Side-chain variants of a nanobody modelled against LigA

The site on LigA from Nocardioidaceae, shown here as what may be a single domain, mixes acidic side chains and exposed loop backbone with nonpolar groups. A binder has to cover the nonpolar surface without leaving nearby polar groups stripped of water and unpaired. All structures and binding effects described here are model predictions, and experiments might show otherwise.

Target sequence: MALAVGCPRCATPVASIGAGGTRSCPEHGVVTPLWHTDVASYEDLVQVLSLAGDVPTYVPWPIESGWSIADLAVVGDEGKGAATLVTVTGVTPDDGQVEMTVVTEEAGVGLGARCARTEGPDPGIDACTGPPTTRVRVGGQLVPLWPITQWTNGAEEWERSVMVGEAAGRWLWLVFRPATAMLTLQDGWHLRQVGDLGVQMVELPFGGPGGSWSNSP

Starting nanobody: EVQLVESGGGVVQPGRSLRLSCAASGFTFSSYHMHWVRQAPGKGLEWIGNIYKYGYTYYNPSLKSLVTISRDDSTNTLYLQMNSLRAEDTAIYYCARSSGIFIRLLENFDSWGKGTLVTVSS

Co-folded model of the target and the binder:
């Protein structure tokens, strides 16, 4: 077991309080702990799935040749999950190394906003208004997505692209880095729950650099 | 049958405070996000704020300093505390529930109370 414990909202180490796994973040108080891989592996995925409970663990499907799962995390206590995270990474001719992070989370967890580098814990009150800009297939349903505006002076708008929607009553975040990484996905890509892959789960590729989200303040 | 019943409305002088309640029945209250919405005479619906089933709250920025939303899952009751009331706060106040996570899409609220009238007059 190589899952490290932390705060879902920041990089500050958590402390144990009392006997029972209660964790406290100096910046955020008592939190449901984040369990994060050191080097993502099939064994870590099994533990993520176990801690996630009813919270789905989504992966982009199909995983294109040369792409791999580079990062995994779950927010949860024994018996009750609150969020899951998967990062896939690949190399493209135009952008070099790229990554896509998929977060699904209950309201108030704040892992999605951390990955997106937006004010949290939830999307702003004006997010997800008006027509959606795109949709993603999640299982048998099309899930509408809205961009989270990363308005800054021009060069910074290229660092990442952030989309948010709702799947199964939870926030769904898609964070692409760099911003153009979303354009590199094949037509027909969709999200699948890892728990629904059956025997295909043992074929999941692991490798590549870990996700950049965990090193942010 | 799902029911949401607001109470605590009435006539109140400007500058005073008022606490509204919403009694919920017919569903598992702790599994739903709850909202307060108001409608002033001759105006459209105005979202006041929400409280998610896990207790996080968000408010309409124009009202944020004046209102507080809370819930008590043990009594199935939603509350709205309003302070420093003004004549423009005269409205019918509704509670509503949602299972969806979007906080300002009023069409996604699946059950509404009948409302309670608050009149702020000097």
């Amino acid at each position: 077991m190589a899952l490290a414990v932390g705060c879902p909202r920041c990089a500050t180490p958590v402390a144990s309080i009392g006997a029972g796994g209660t964790r406290s973040c100096p910046e955020h108080g008592v939190v449901t702990p984040l369990w994060h891989t050191d080097v993502a592996s099939y064994e870590d995925l099994v533990q993520v799935l176990s801690l996630a409970g009813d919270v789905p663990t989504y992966v982009p499907w199909p995983i294109e040749s040369g792409w791999s799962i580079a990062d995994l995390a779950v927010v949860g206590d024994e018996g009750k999950g609150a969020a899951t995270l998967v990062t896939v990474t690949g190399v493209t001719p135009d952008d070099g190394q790229v990554e896509m992070t998929v977060v699904t989370e209950e309201a108030g967890v704040g892992l999605g906003a951390r990955c997106a580098r937006t004010e949290g814990p939830d999307p702003g009150i004006d997010a997800c208004t008006g027509p959606p800009t795109t949709r993603v297939r999640v299982g048998g349903q099309l899930v509408p997505l809205w961009p989270i505006t990363q308005w800054t002076n021009g060069a910074e708008e290229w660092e990442r692209s952030v989309m948010v929607g709702e799947a199964a009553g939870r926030w769904l975040w898609l964070v692409f880095r760099p911003a153009t990484a979303m354009l590199t996905l094949q037509d027909g890509w969709h999200l699948r729950q890892v728990g629904d892959l059956g025997v295909q789960m043992v074929e999941l590729p692991f490798g590549g650099p870990g996700g950049s989200w965990s090193n942010s303040p | 049958e799902v029911q949401l019943v607001e109470s605590g409305g009435g006539v109140v002088q400007p500058g005073r405070s008022l606490r509204l309640s919403c009694a919920a029945s017919g569903f598992t209250f702790s599994s739903y996000h709850m909202h307060w919405v108001r409608q002033a005479p001759g105006k459209g619906l105005e979202w006041i704020g929400n409280i998610y089933k896990y207790g996080y709250t968000y408010y309409n920025p124009s009202l944020k300093s004046l209102v507080t939303i809370s819930r008590d899952d043990s009594t199935n009751t939603l509350y709205l505390q309003m302070n420093s009331l003004r004549a423009e706060d005269t409205a019918i106040y509704y509670c509503a529930r949602s299972s969806g996570i979007f906080i300002r899409l009023l069409e996604n609220f699946d059950s509404w109370g009948k409302g309670t009238l608050v009149t702020v007059s000097s």

Numbering is sequential along each chain and follows no antibody scheme. In the starting binder's CDR2, Y52, Y54 and Y56 lie along target E106, A107 and G108, while Y58 reaches target D122. In CDR3, I101 and F102 sit around target E166 and W171, and I103 and R104 meet target I125. Each mutant is made from the best design so far, called the parent sequence, and is compared with it.

1. For S99T in CDR3, the predicted direction of binding is downward. Binder S99 only grazes target E166, and the mutant cannot be placed reliably on the target. So slight a contact does not explain the loss, although the branched threonine may disturb the shape of the loop.

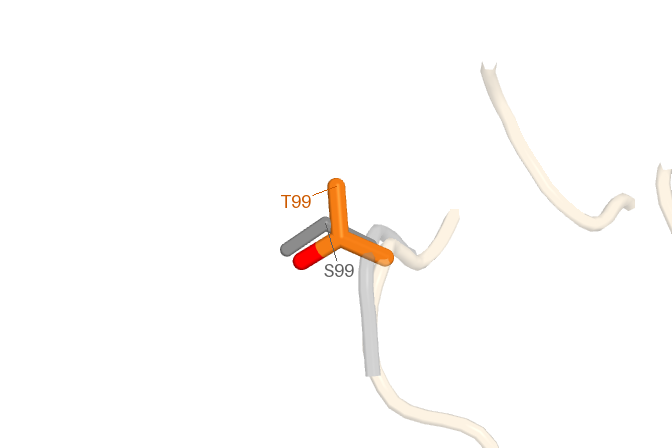
Binder edit S99T, with the old side chain gray and the new one orange; target residues, blue in these close-ups, are too distant to be drawn here. The close-ups each come from a single predicted structure, whose polar contacts are dashed; the text follows the consensus of the predictions, so the two can differ.

2. Computationally, the binder carrying Y58E and I101V binds unfavorably compared with the parent sequence. Binder Y58 hydrogen-bonds to target D122 and rests on I125, while binder I101 lies against target A107, E166, R170 and W171. The mutant has no dependable bound structure. A glutamate near D122 could be repelled, but the effects of the two edits are not separated.

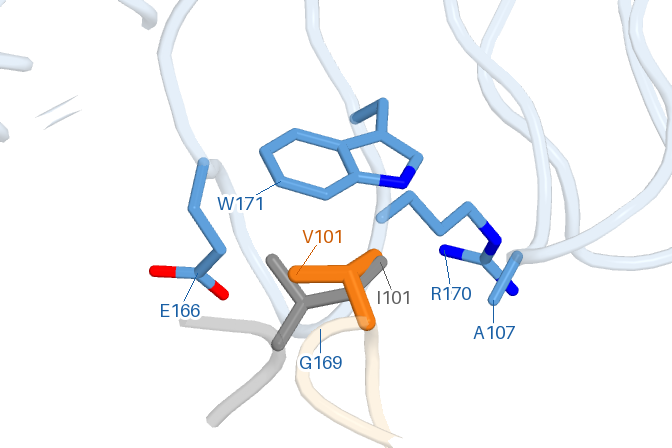
Binder edit I101V with target A107, E166, R170 and W171.

3. The interaction made by the Y52F and I101L mutant is predicted to keep about the strength of the parent sequence, which is retained. Binder F52 meets target A107 as the tyrosine does, suggesting that the hydroxyl adds little. Binder L101 preserves the backbone hydrogen bond to target E166 and exchanges contact with A107 for G169.

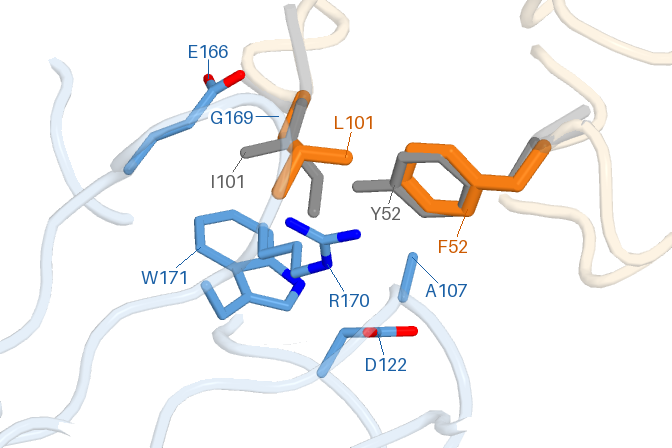
Binder edits Y52F and I101L with target A107, D122, E166, G169 and W171.

4. Versus the parent sequence, I101Y is expected to bind far worse. Binder I101 fits against target R170 and W171 with its backbone bonded to E166, whereas the tyrosine mutant finds no convincing placement. The large, rigid ring probably exceeds the space available.

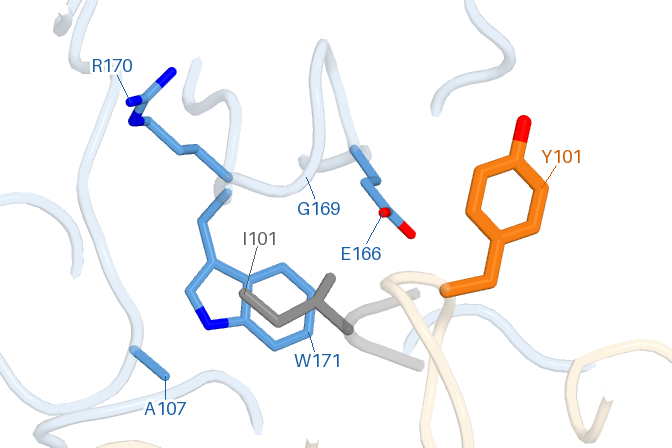
Binder edit I101Y overlaid on the parent's pose, with target A107, E166, R170 and W171.

5. With Y56R, Y58F and S99A, predicted binding moves sharply downward. In the parent, binder Y56 hydrogen-bonds to the backbone of target G108 and leans on P121, binder Y58 bonds to target D122, and S99 is peripheral. The new contacts are uncertain. Phenylalanine lacks the hydroxyl that bonds to D122, which is one possible cost among the three edits.

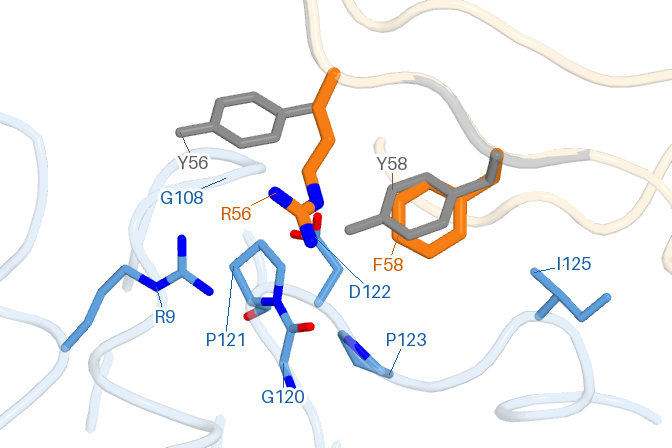
Binder edits Y56R and Y58F overlaid on the parent's pose, with target G108, P121, D122 and I125.

6. In the calculation, the binder carrying Y58N and R104I compares unfavorably with the parent sequence. Binder Y58 and R104 both cover target I125, and R104 forms a salt bridge with target D126. No reliable complex emerges. Isoleucine cannot pair with a charge and asparagine offers less nonpolar surface than tyrosine, so either edit could contribute.

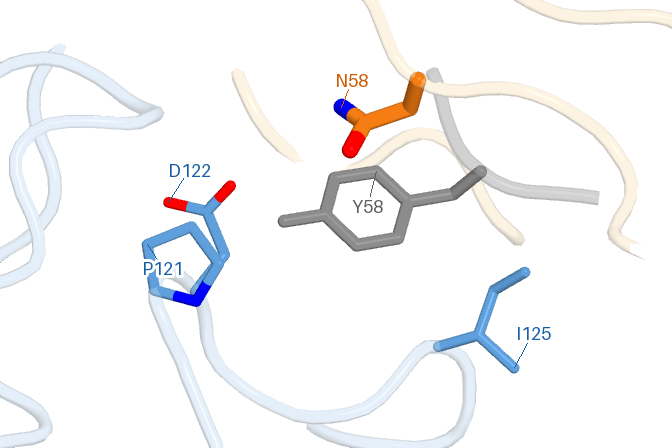
Binder edit Y58N with target P121, D122 and I125.

7. The modelled interaction of the I103V mutant loses strength against the parent sequence. Binder I103 makes a hydrophobic contact with target I125, and the mutant's position on the target is unresolved. Valine is one carbon smaller and may not reach I125 as well.

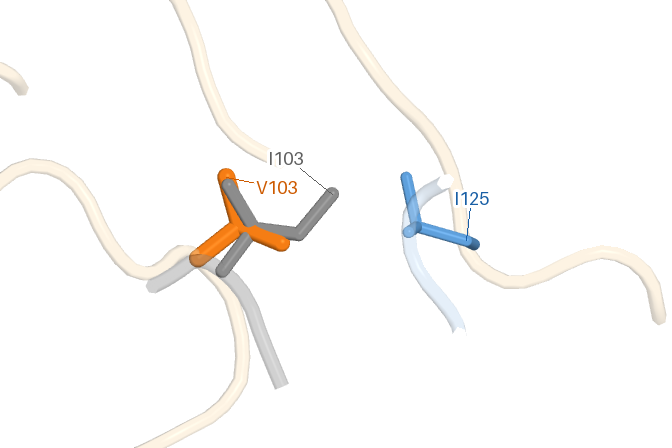
Binder edit I103V with target I125.

8. Relative to the parent sequence, the mutant with Y56H, I101L and F102P is predicted to bind far worse. It has no trustworthy pose. In the parent, binder F102 spans target C128, W146, G165, E166 and W171, and proline would remove that ring while constraining the backbone. Because I101L is tolerated in mutant 3, suspicion falls on F102P or on Y56H, which alters the contact with target G108 and P121.

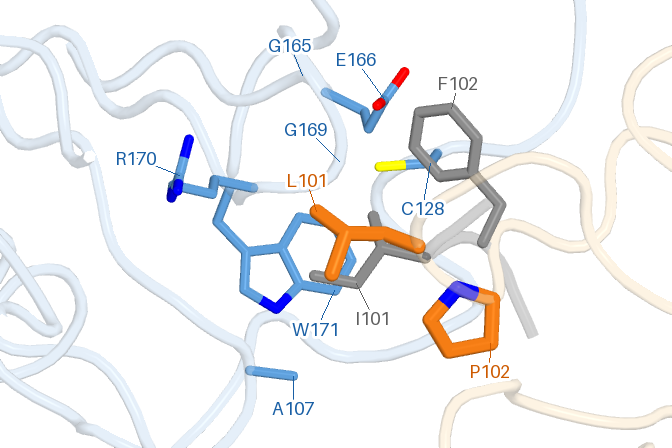
Binder edits I101L and F102P with target C128, G165, E166, R170 and W171.

9. For Y54K with I101H, the computed direction of binding is steeply downward. Binder Y54 hydrogen-bonds to target E106 in the parent, and binder I101 supplies aliphatic contact with target R170 and W171. The mutant's contacts cannot be assigned. A polar ring at 101 may fit poorly, as tyrosine appears to, although the lysine could share responsibility.

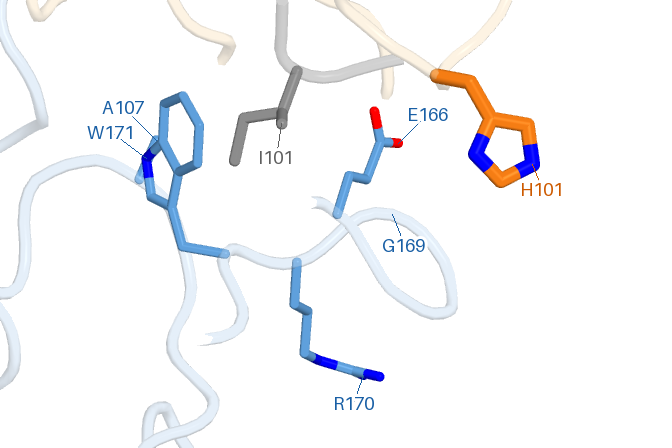
Binder edit I101H overlaid on the parent's pose, with target A107, E166, R170 and W171.

10. Computationally, the binder carrying G100P and R104L binds much less favorably than the parent sequence. Binder G100 only brushes target E166, while binder R104 pairs with target D126. The mutant settles into no clear bound arrangement. Leucine forfeits the salt bridge, and proline may forbid a CDR3 conformation that glycine allows.

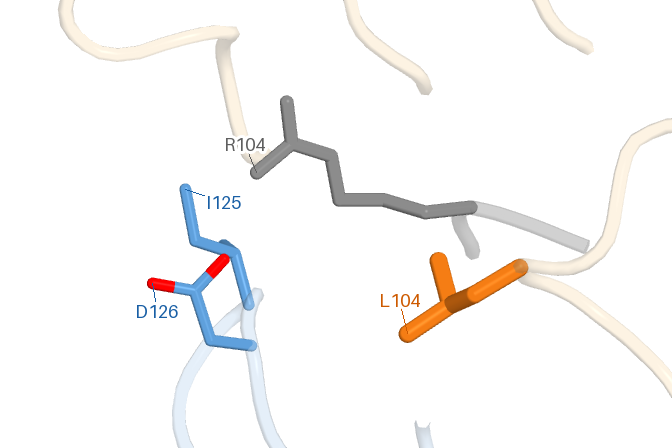
Binder edit R104L overlaid on the parent's pose, with target I125 and D126.

11. The predicted interaction of the Y54R mutant gains strength over the parent sequence, and the edit is carried forward. Binder R54 still lies against target E106, but its hydrogen bond goes to the backbone of A107 instead. Binder Y56 loses contact with target P121. A positive charge may suit this acidic neighborhood, though no salt bridge appears and the contacts do not clearly explain the gain.

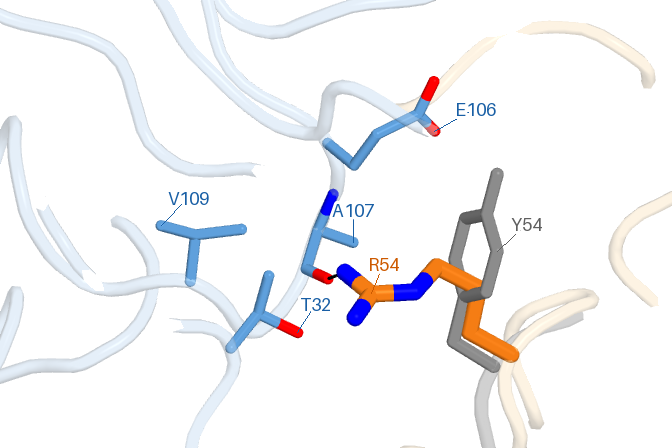
Binder edit Y54R with target T32, E106, A107 and V109.

12. Versus the parent sequence, the mutant with S99R, I101V and L105P is expected to bind better, and all three edits are kept. Binder V101 retains the backbone bond to target E166 and the packing on R170 and W171, but no longer reaches A107. Binder R99 and P105 only skim target G169 and C128, respectively, and binder R54 loses its packing on target E106. These contacts give no evident reason for the improvement.

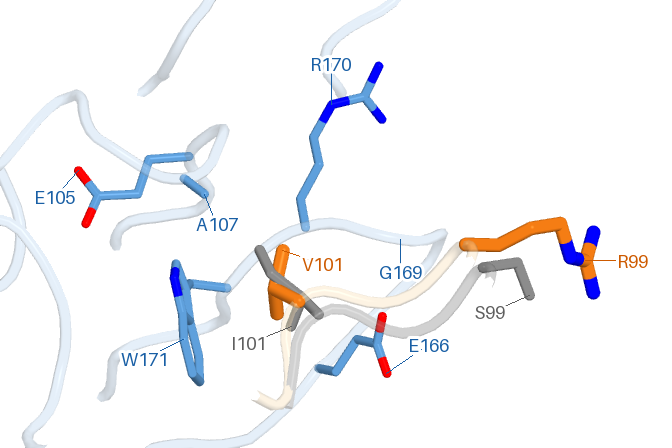
Binder edits S99R and I101V with target A107, E166, G169, R170 and W171.

13. With R54M, Y58K and V101E, predicted binding falls steeply. The edited positions normally hydrogen-bond to target A107, D122 and E166, respectively, and the mutant yields no credible complex. Glutamate at 101 would bring a negative charge beside target E166 and W171, a plausible penalty that cannot be separated from the other edits.

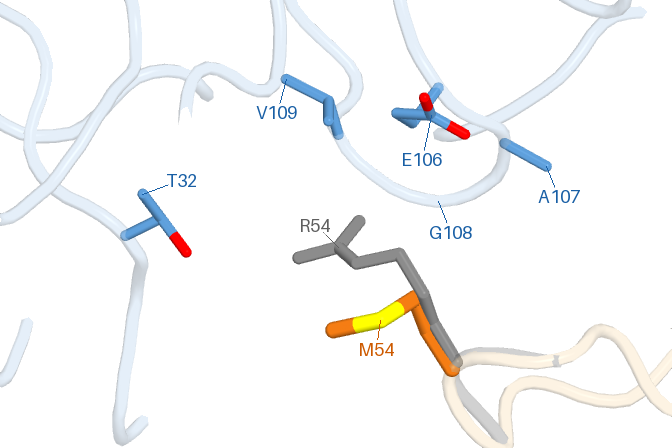
Binder edit R54M overlaid on the parent's pose, with target E106, A107, G108 and V109.

14. In the model, the binder carrying V101I binds unfavorably compared with the parent sequence. Isoleucine regains contact with target A107 and keeps the backbone bond to E166, so no lost contact accounts for the decline. This single reversal shows that valine is preferred in the present background, perhaps because the extra carbon crowds the site.

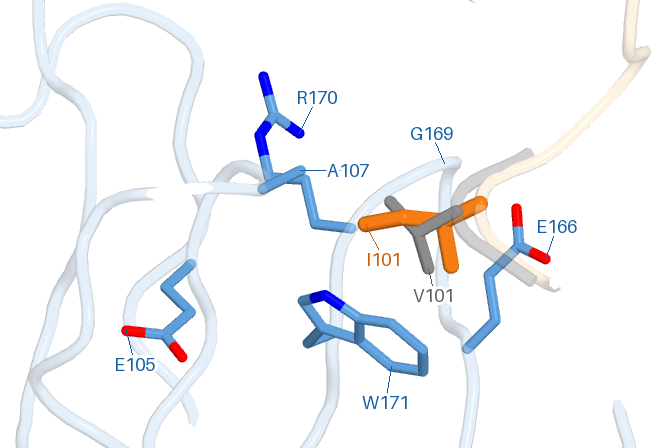
Binder edit V101I with target A107, E166, R170 and W171.

15. The interaction made by the R54I and Y56Q mutant gains predicted strength, and this mutant becomes the parent sequence. Binder I54 gives up the hydrogen bond to target A107 and instead lies against A107 and G108. Binder Q56 keeps the contact with target G108 and restores one with P121. Close packing on these loops may matter more than a charge at 54, although neither edit is tested alone.

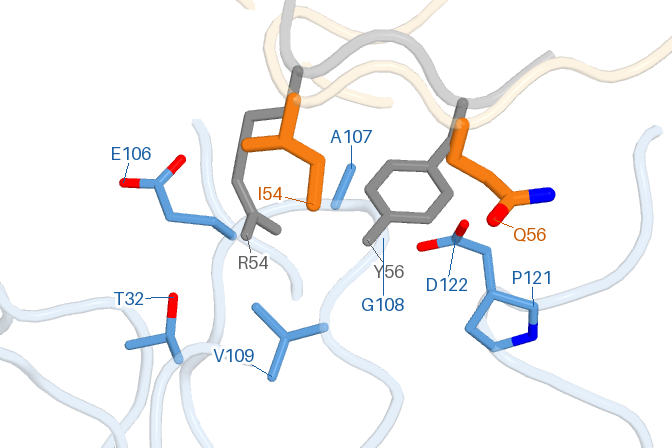
Binder edits R54I and Y56Q with target E106, A107, G108 and P121.

16. Against the parent sequence, Y58I with G100M is predicted to bind far worse. Binder Y58 hydrogen-bonds to both the side chain and backbone of target D122 and covers I125, whereas I58 merely touches D122. Binder M100 stays at the margin of target E166. Binder P61 also leaves target I125, and binder V101 loses its backbone bond to E166, suggesting that the pair unsettles the wider interface.

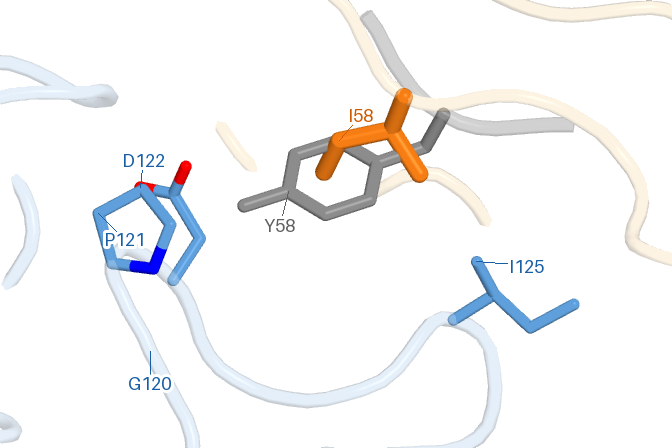
Binder edit Y58I with target G120, P121, D122 and I125.

17. For G100Q, the computed direction of binding is downward. Binder G100 has only glancing contact with target E166 and G169, and glutamine just grazes E166, so the contacts explain little. Glycine may permit a backbone shape that positions its neighbors V101 and F102, which would also fit the losses in the mutants containing G100P and G100M.

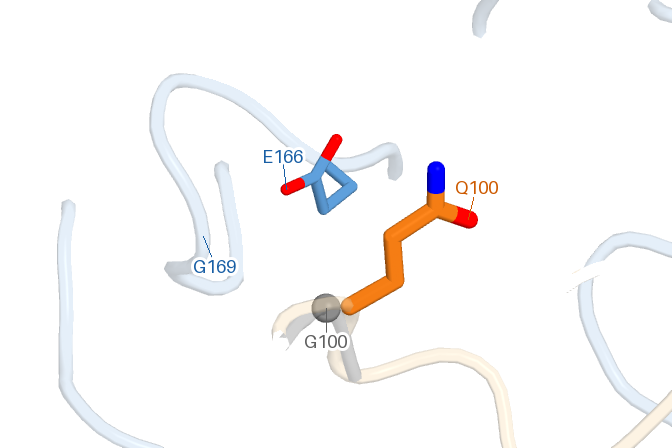
Binder edit G100Q with target E166 and G169.

18. Computationally, the binder carrying Y58N and F102I binds comparably to the parent sequence, which stays in place. Binder N58 keeps a hydrogen bond to the side chain of target D122 but loses the backbone bond, and both it and binder P61 lose target I125. Binder I102 holds target C128, E166 and W171, gives up W146 and G165, and adds a backbone hydrogen bond to E166. That bond and a new contact between binder Y52 and target D122 may offset the losses.

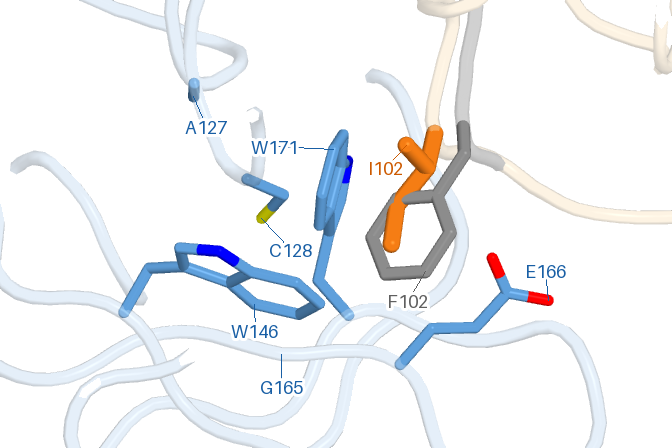
Binder edit F102I with target C128, W146, G165, E166 and W171.

The best design overall is mutant 15, which differs from the start by Y54I, Y56Q, S99R, I101V and L105P. It is predicted to bind far better than the starting nanobody, and its interface is modelled with confidence.

Final sequence: EVQLVESGGGVVQPGRSLRLSCAASGFTFSSYHMHWVRQAPGKGLEWIGNIYKIGQTYYNPSLKSLVTISRDDSTNTLYLQMNSLRAEDTAIYYCARSRGVFIRPLENFDSWGKGTLVTVSS

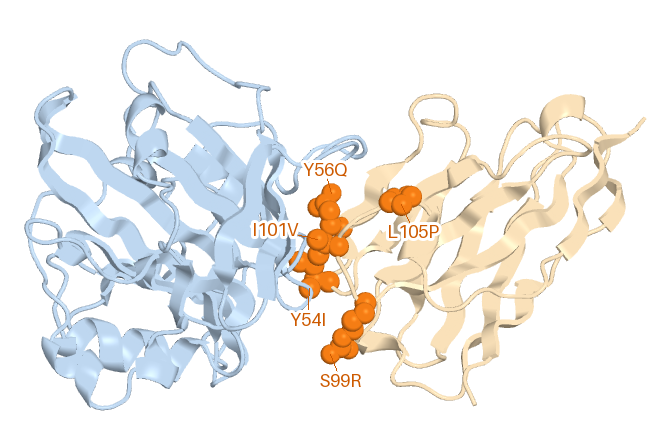
The whole final complex, with the target pale blue, the binder pale orange and the side chains that differ from the start as orange spheres.

In CDR3, the predictions favor a compact aliphatic residue at binder position 101, best valine, set against target R170 and W171 with its backbone bonded to E166. Position 102 suits a hydrophobic side chain facing target C128 and W171, either phenylalanine or, alongside Y58N, isoleucine. Glycine is favored at 100, and isoleucine at 103 against target I125. Binder R104 appears worth keeping for its salt bridge to target D126, though it is only replaced in combination with other edits.

In CDR2, the predictions favor a neutral hydrogen-bonding side chain at 58 for target D122. Tyrosine also covers target I125, together with binder framework residues W47 and P61. The binder pair I54 and Q56 suits target A107, G108 and P121, while the unedited binder residues Y52 and K53 rest on target A107 and pair with target E106, respectively. The clearest things to avoid are a large ring at 101, threonine at 99, replacement of the glycine at 100 and a shorter side chain at 103. On the weaker evidence of combined edits, the predictions also disfavor charged residues at 58, glutamate or histidine at 101, and proline at 102.